# Side-chain preferences of a minibinder against a Liquorilactobacillus LXG domain-containing protein

The target, an LXG domain-containing protein from Liquorilactobacillus, is represented by this sequence: MEVMNMEKQIFIDKKVVTAEYLQQKASEIVSLQQELKVAVSYLSVINYLAMKKDDFATSYFIASGSLSNLNDSLENLEKSLGQISSDICPDM

The starting binder has 73 residues: NKKEEKSSIYSIIKPPFDKLGEILDKLIKIVESLAKNSGSGSDEEKEKIAERIISIGKIVEKIFEIIEKLLEN

Folding the sequences together gives this model.
Amino acid sequence: MEVMNMEKQIFIDKKVVTAEYLQQKASEIVSLQQELKVAVSYLSVINYLAMKKDDFATSYFIASGSLSNLNDSLENLEKSLGQISSDICPDM
Amino acid sequence: NKKEEKSSIYSIIKPPFDKLGEILDKLIKIVESLAKNSGSGSDEEKEKIAERIISIGKIVEKIFEIIEKLLEN
């Protein structure tokens, strides 16, 4: 068994929570954030059309699945964050 | 050194979570504006999105609480 630097590790129910583990999870969250940034950009355009009362264009983009795509991205983010919470929780 | 270790762990995880909070704040404002300006269509979907953003915020708070407790011990 490999000797680990104990000062840099936190043991949770025999799982290892390290700086490396947290760095990897942060990277996964950054990837999910890119999806959300795209959603912010194009929903901002749809919101602009709604504010200008262009009902046809607004309805067209909403019917194209814009809100459903956002919900899917948020669901993936929620699942990833829930997994991190479960992985580090001492009494789960 | 627990203080330095706690600071290092927070410096890794805090920036992407702070940025996530900024993005979520923009999203909920856009969804609320769409609900006001785009009529009654897709009201259920808009409500589900708002509830999910709130749920995500609670999970982020929980993650930081767990990390703080583990670092105190």

The site is a long, mostly helical surface on which hydrophobic side chains are interspersed with polar ones. Binder helix 1 follows the target from Leu22 to Met51, and helix 2 follows it from Leu67 to Cys89. All structures and binding effects are computed, and none is measured. Each variant is compared with its parent, the best design up to that point.

## The middle of the interface and the end of helix 1

In terms of predicted binding, Lys19→Leu/Ile30→Val/Ser38→Lys/Ile56→Leu is a large step backward from the starting design. The variant cannot be placed reliably on the target. In the parent, Ile30 rests against target Val40 and Leu43, and Ile56 against Leu74, Leu77 and Glu78. Reshaping these contacts may outweigh any relief from removing Lys19, which lies near the like-charged target Lys37, but the four swaps cannot be separated.

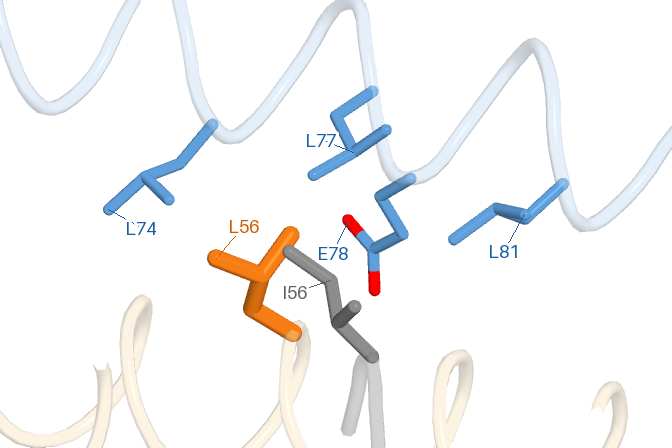
Ile56→Leu, laid onto the parent's pose near target Leu74, Leu77, Glu78 and Leu81, with the old side chain gray, the new one orange and target residues blue. Dashes in these pictures mark polar contacts in a single prediction; the text goes by what most predictions agree on, which may be fewer bonds.

The Leu34→Asp variant's predicted affinity decreases, and its binding mode is uncertain. Leu34, on helix 1, lies against target Ile46 and Asn47. Aspartate is shorter and charged, and probably pays for shedding water beside a largely nonpolar surface.

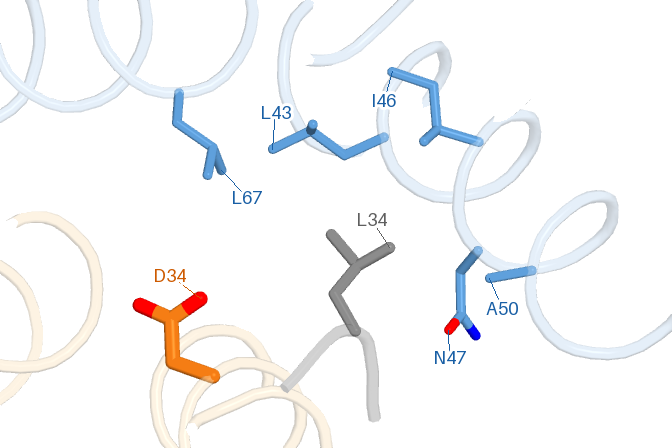
Leu34→Asp on the parent's pose, with target Leu43, Ile46, Asn47, Ala50 and Leu67.

With Ile23→Met, the modelled complex seems more loosely bound, and again no dependable pose emerges. Ile23 sits midway along helix 1 against target Gln33, Leu36 and Lys37. Methionine is also hydrophobic, so the loss may reflect exchanging a compact, branched side chain for a flexible one.

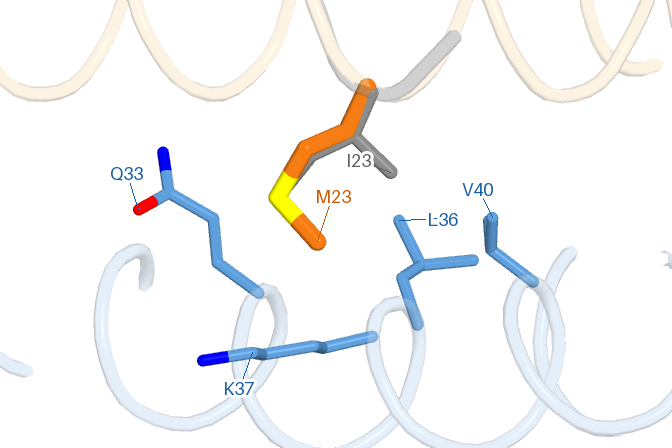
Ile23→Met beside target Gln33, Leu36, Lys37 and Val40.

## The target's C-terminal end and the surface around Ser44

The binder is changed by Ile66→Lys, and the prediction is enhanced binding. Ile66, late in helix 2, contacts target Ile88 and Cys89. Lysine keeps both contacts, adds hydrogen bonds to the Ser85 side chain and the backbone of Ser85 and Cys89, and forms a salt bridge with Asp91. A hydrocarbon stem with a charged tip apparently suits this boundary between nonpolar and polar surface, although two helix 1 contacts lapse. This variant becomes the parent.

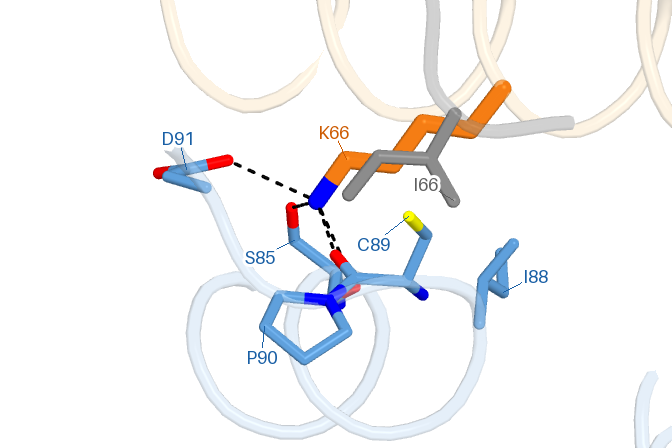
Ile66→Lys beside target Ser85, Ile88, Cys89 and Asp91.

Ile30→Lys leaves the binder's predicted hold on the target looser. Lysine preserves the contacts with target Val40 and Leu43 and adds a hydrogen bond to Ser44 and a backbone-mediated one with Asn47. Farther along helix 1, however, Ser33 loses its hydrogen bond to target Asn47, Leu34 trades target Ile46 for Ile62, and Asn37 leaves target Ala50. In this parent, those changes may cost more than the new bonds return.

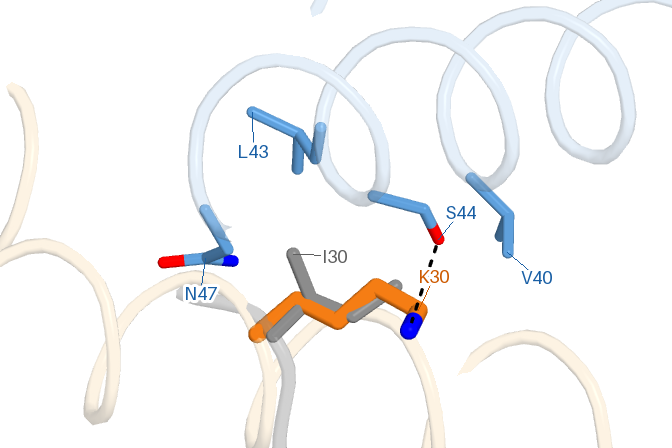
Ile30→Lys beside target Val40, Leu43, Ser44 and Asn47.

For computed binding, Pro16→Leu/Ile30→Lys/Asn37→Leu/Ile63→Thr is a large improvement, and all four swaps are carried forward. Leu16 extends proline's contact with target Ala26 to Ile29 and Val30, and should also allow a more regular helix. Leu37 offers a nonpolar side chain to target Ala50. Thr63 gives up contacts with target Leu81 and Ile84 but hydrogen-bonds to Ser85. Lys30 makes much the same bonds as it did when unfavorable alone, so either its value depends on its companions or they outweigh its cost.

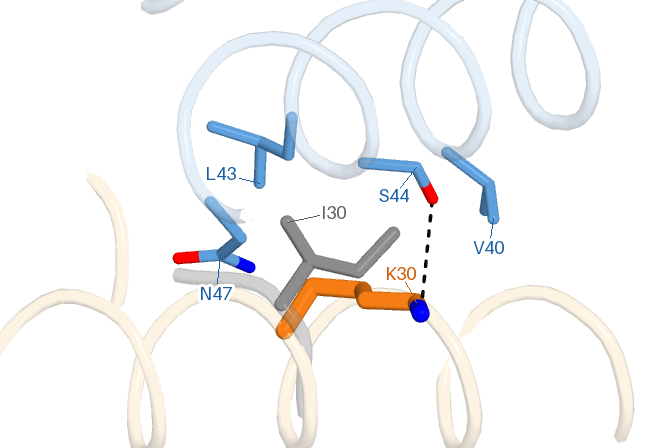
Ile30→Lys within the four-swap variant, with target Val40, Leu43, Ser44 and Asn47.

## The surface between Ala39 and Glu78

The predicted affinity of Phe17→Tyr/Leu27→Val/Ser33→Glu/Lys48→Arg falls sharply. Leu27 reaches target Ala39, Val40, Leu43 and Leu74, whereas the shorter valine meets only Leu70. Tyr17 retains target Ile29 and Leu81 but loses Ile88. Glu33 gains a hydrogen bond to target Asn47, and Arg48, like the lysine before it, only grazes Asn71. Thinner hydrophobic packing is a plausible cause, though no swap is isolated.

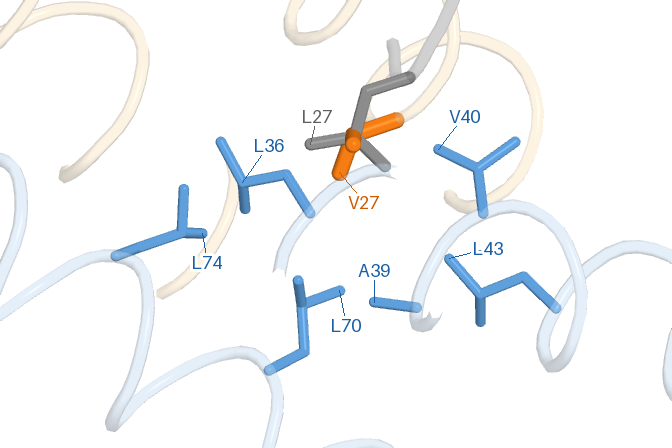
Leu27→Val among target Leu36, Ala39, Val40, Leu43, Leu70 and Leu74.

With Ile49→Val, the modelled complex seems about as tightly bound, and the parent is retained. The smaller side chain, early in helix 2, withdraws from target Leu67 and Leu70 while still meeting Asn71. Binder Arg52 gains a hydrogen bond to Asn71, which may compensate.

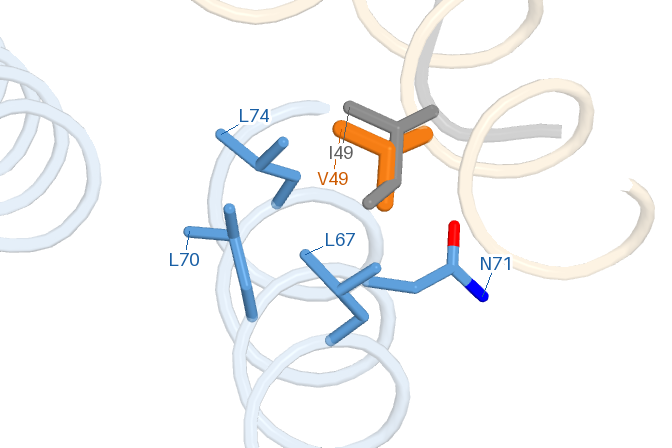
Ile49→Val beside target Leu67, Leu70, Asn71 and Leu74.

The next swap is Arg52→Thr, and severe impairment of binding is predicted, with no trustworthy pose. Arg52 lays its long side chain across target Leu74 and Glu75 and forms a salt bridge with Glu78. Threonine has neither the reach nor the charge, which suggests that one or both matter greatly on this acidic stretch.

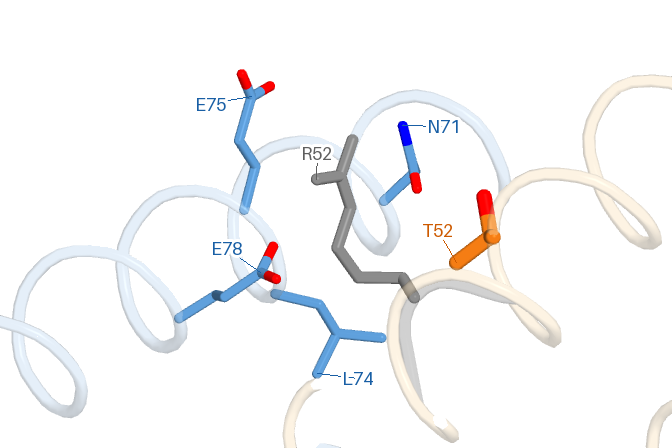
Arg52→Thr on the parent's pose, with target Asn71, Leu74, Glu75 and Glu78.

Leu34→Phe leaves the computed hold on the target much looser. The ring keeps target Ile46 and Leu67 and reaches Ile62, but the packing and backbone hydrogen bond with Asn47 disappear. Binder Leu27 also loses target Leu43 and Leu74. In this parent, accommodating the ring seems to disturb the seating of helix 1.

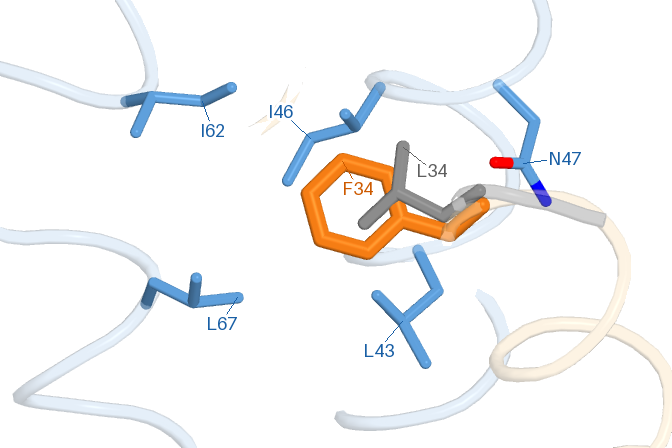
Leu34→Phe among target Leu43, Ile46, Asn47, Ile62 and Leu67.

## The connecting loop and the contacts flanking it

In predicted binding, Gly41→Ser is neither a gain nor a loss, and it is not kept. Gly41, in the loop between the binder's helices, only brushes target Ile62 and Leu67, and serine makes no persistent contact. Binder Leu37 gains target Met51 while Leu34 stops resting against Asn47. The loop position appears to contribute little directly.

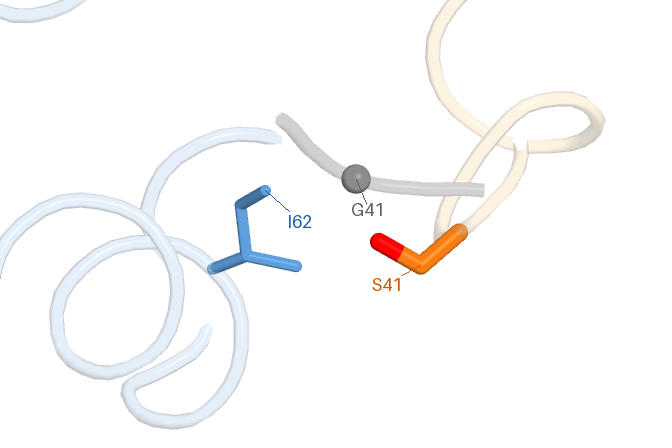
Gly41→Ser near target Ile62, with the old binder laid onto the new pose.

The expected affinity of Leu27→Phe/Ile56→Val/Ile67→Ala/Lys69→Gln drops steeply, and its placement is unresolved. Binder Ile67 and Lys69 have only marginal contacts, so suspicion falls on the other two swaps. Phenylalanine may crowd the space beside target Ala39, Val40, Leu43 and Leu74, while valine may underfill that beside Leu74 and Leu77. Neither is tested alone.

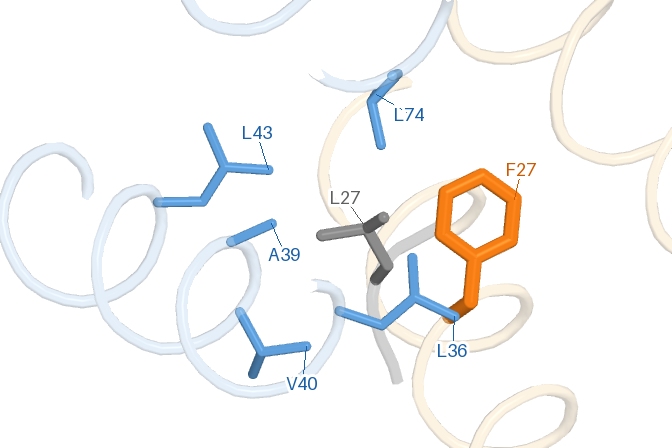
Leu27→Phe on the parent's pose, with target Leu36, Ala39, Val40, Leu43 and Leu74.

## The two ends of helix 1

With Lys6→Leu/Ile9→Glu/Ser33→Thr/Ser42→Gly, the modelled complex seems more tightly bound, and this variant becomes the parent. Leu6 lies against target Val17 and Thr18, replacing lysine's hydrogen bond to the Val17 backbone and its contacts with Ala19 and Leu22. Glu9 keeps isoleucine's contacts with target Ala19, Leu22 and Gln23 and adds a hydrogen bond to Gln23. Thr33 settles against target Asn47, and Gly42 in the loop comes just within reach of Ile62 and Leu67. Binder Leu37 also gains target Asn47 and Met51. Both ends of the helix may fit better, but the credit belongs to the set.

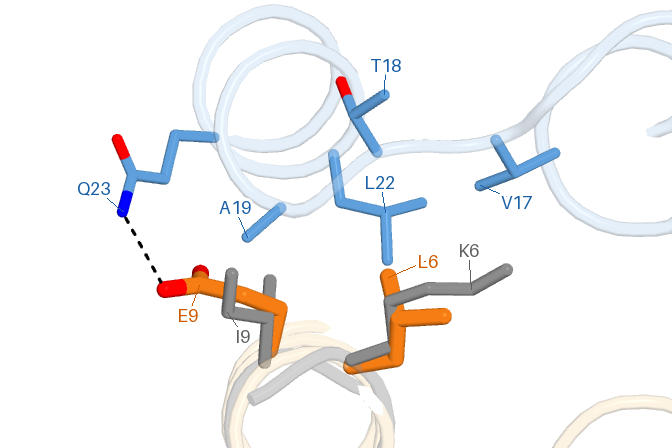
Lys6→Leu and Ile9→Glu beside target Val17, Thr18, Ala19, Leu22 and Gln23.

The new parent is changed by Leu34→Phe, with no net effect on predicted binding, and leucine stays. Here Leu34 retains only its backbone hydrogen bond with target Asn47. Phenylalanine preserves that bond and adds target Ile46, Thr58, Phe61, Ile62 and Leu67. The contrast with the earlier attempt suggests that room for the ring depends on neighboring residues. The contacts do not explain why so much added packing brings no gain.

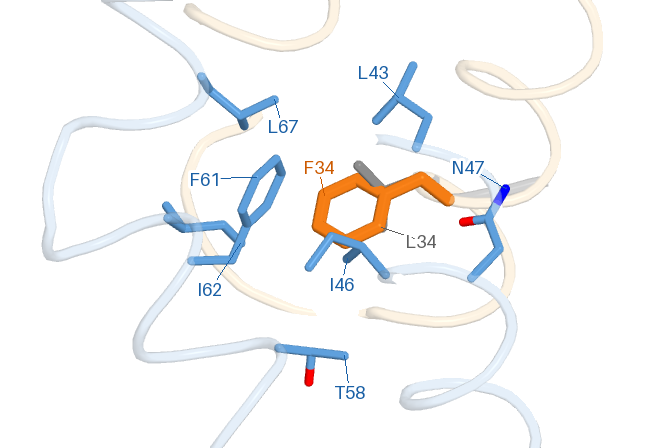
Leu34→Phe among target Ile46, Asn47, Thr58, Phe61, Ile62 and Leu67.

## The central faces of both helices

Lys26→Leu/Lys30→Gly/Ile49→Ala/Ser55→Ala leaves the predicted hold far looser, without a well-defined pose. In the parent, Lys26 meets target Val40, Lys30 spans Val40, Leu43 and Ser44, Ile49 covers Leu67, Leu70 and Asn71, and Ser55 hydrogen-bonds to Glu78. Three swaps strip away contacting atoms, and glycine may also destabilize helix 1. The tolerance of valine at position 49 therefore need not extend to alanine.

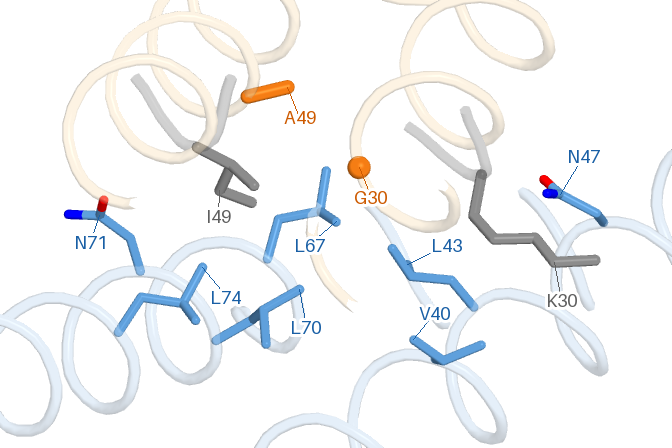
Lys30→Gly and Ile49→Ala on the parent's pose, with target Val40, Leu43, Asn47, Leu67, Leu70 and Asn71.

For computed binding, Leu20→His/Ile23→Leu/Lys26→Ala/Arg52→Asp is a major step backward, and the bound arrangement is again uncertain. Asp52 replaces the salt bridge to target Glu78 with a likely repulsion, consistent with the loss seen for threonine. His20 puts a polar ring where leucine meets target Ile29, Gln33 and Leu81. Leu23 reshapes the contact with target Leu36, and Ala26 shortens the reach toward Val40. Their separate costs are unknown.

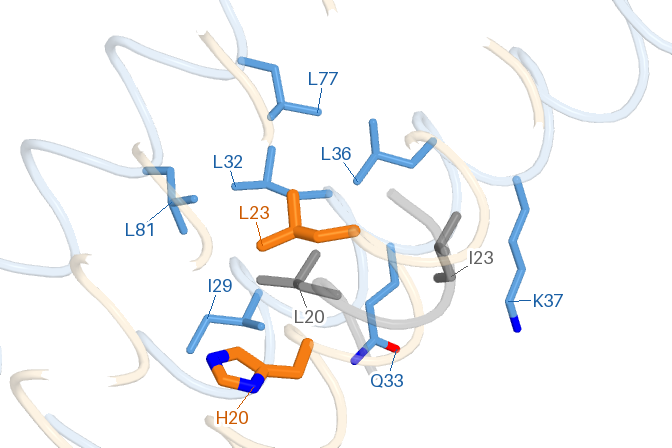
Leu20→His and Ile23→Leu on the parent's pose, with target Ile29, Gln33, Leu36, Lys37 and Leu81.

## What the target favors

The best design carries Lys6→Leu/Ile9→Glu/Pro16→Leu/Ile30→Lys/Ser33→Thr/Asn37→Leu/Ser42→Gly/Ile63→Thr/Ile66→Lys. It is predicted to bind far better than the starting design, through a confidently modelled interface.

Its sequence is: NKKEELSSEYSIIKPLFDKLGEILDKLIKKVETLAKLSGSGGDEEKEKIAERIISIGKIVEKTFEKIEKLLEN

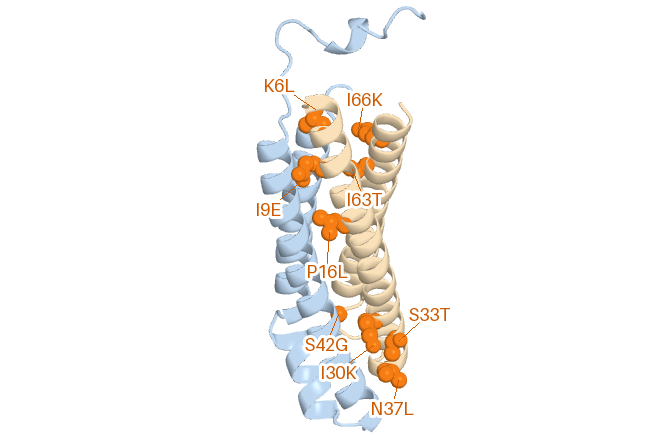
The final complex, with the target pale blue, the binder pale orange and side chains that differ from the start shown as orange spheres.

The predictions favor a hydrophobic center built from binder Leu16, Phe17, Leu20, Ile23 and Leu27 on helix 1 and Ile49, Ile56 and Ile59 on helix 2. These face target residues including Ile29, Leu36, Val40, Leu74 and Leu81. Shape seems to matter: isoleucine is preferred to methionine at 23, and variants that resize Leu27 or alter Ile56 fare badly, though always alongside other swaps.

Around this center, the models favor side chains that both pack and make polar bonds. The clearest cases are Arg52 opposite target Glu78 and Lys66 at the target's C-terminal end, where in the final model it meets Cys89 and Met92 and bonds to the Met92 backbone, without the earlier salt bridge. Glu9 at target Gln23, Thr63 at Ser85 and Lys30 at Ser44 fit the same pattern but are supported only in combinations, and Lys30 is unfavorable alone.

The predictions argue against shortening Arg52 or reversing its charge, placing aspartate at 34, and trimming several contacting side chains at once. Phenylalanine at 34 is at best neutral, while valine at 49 and serine at 41 are tolerated without predicted benefit.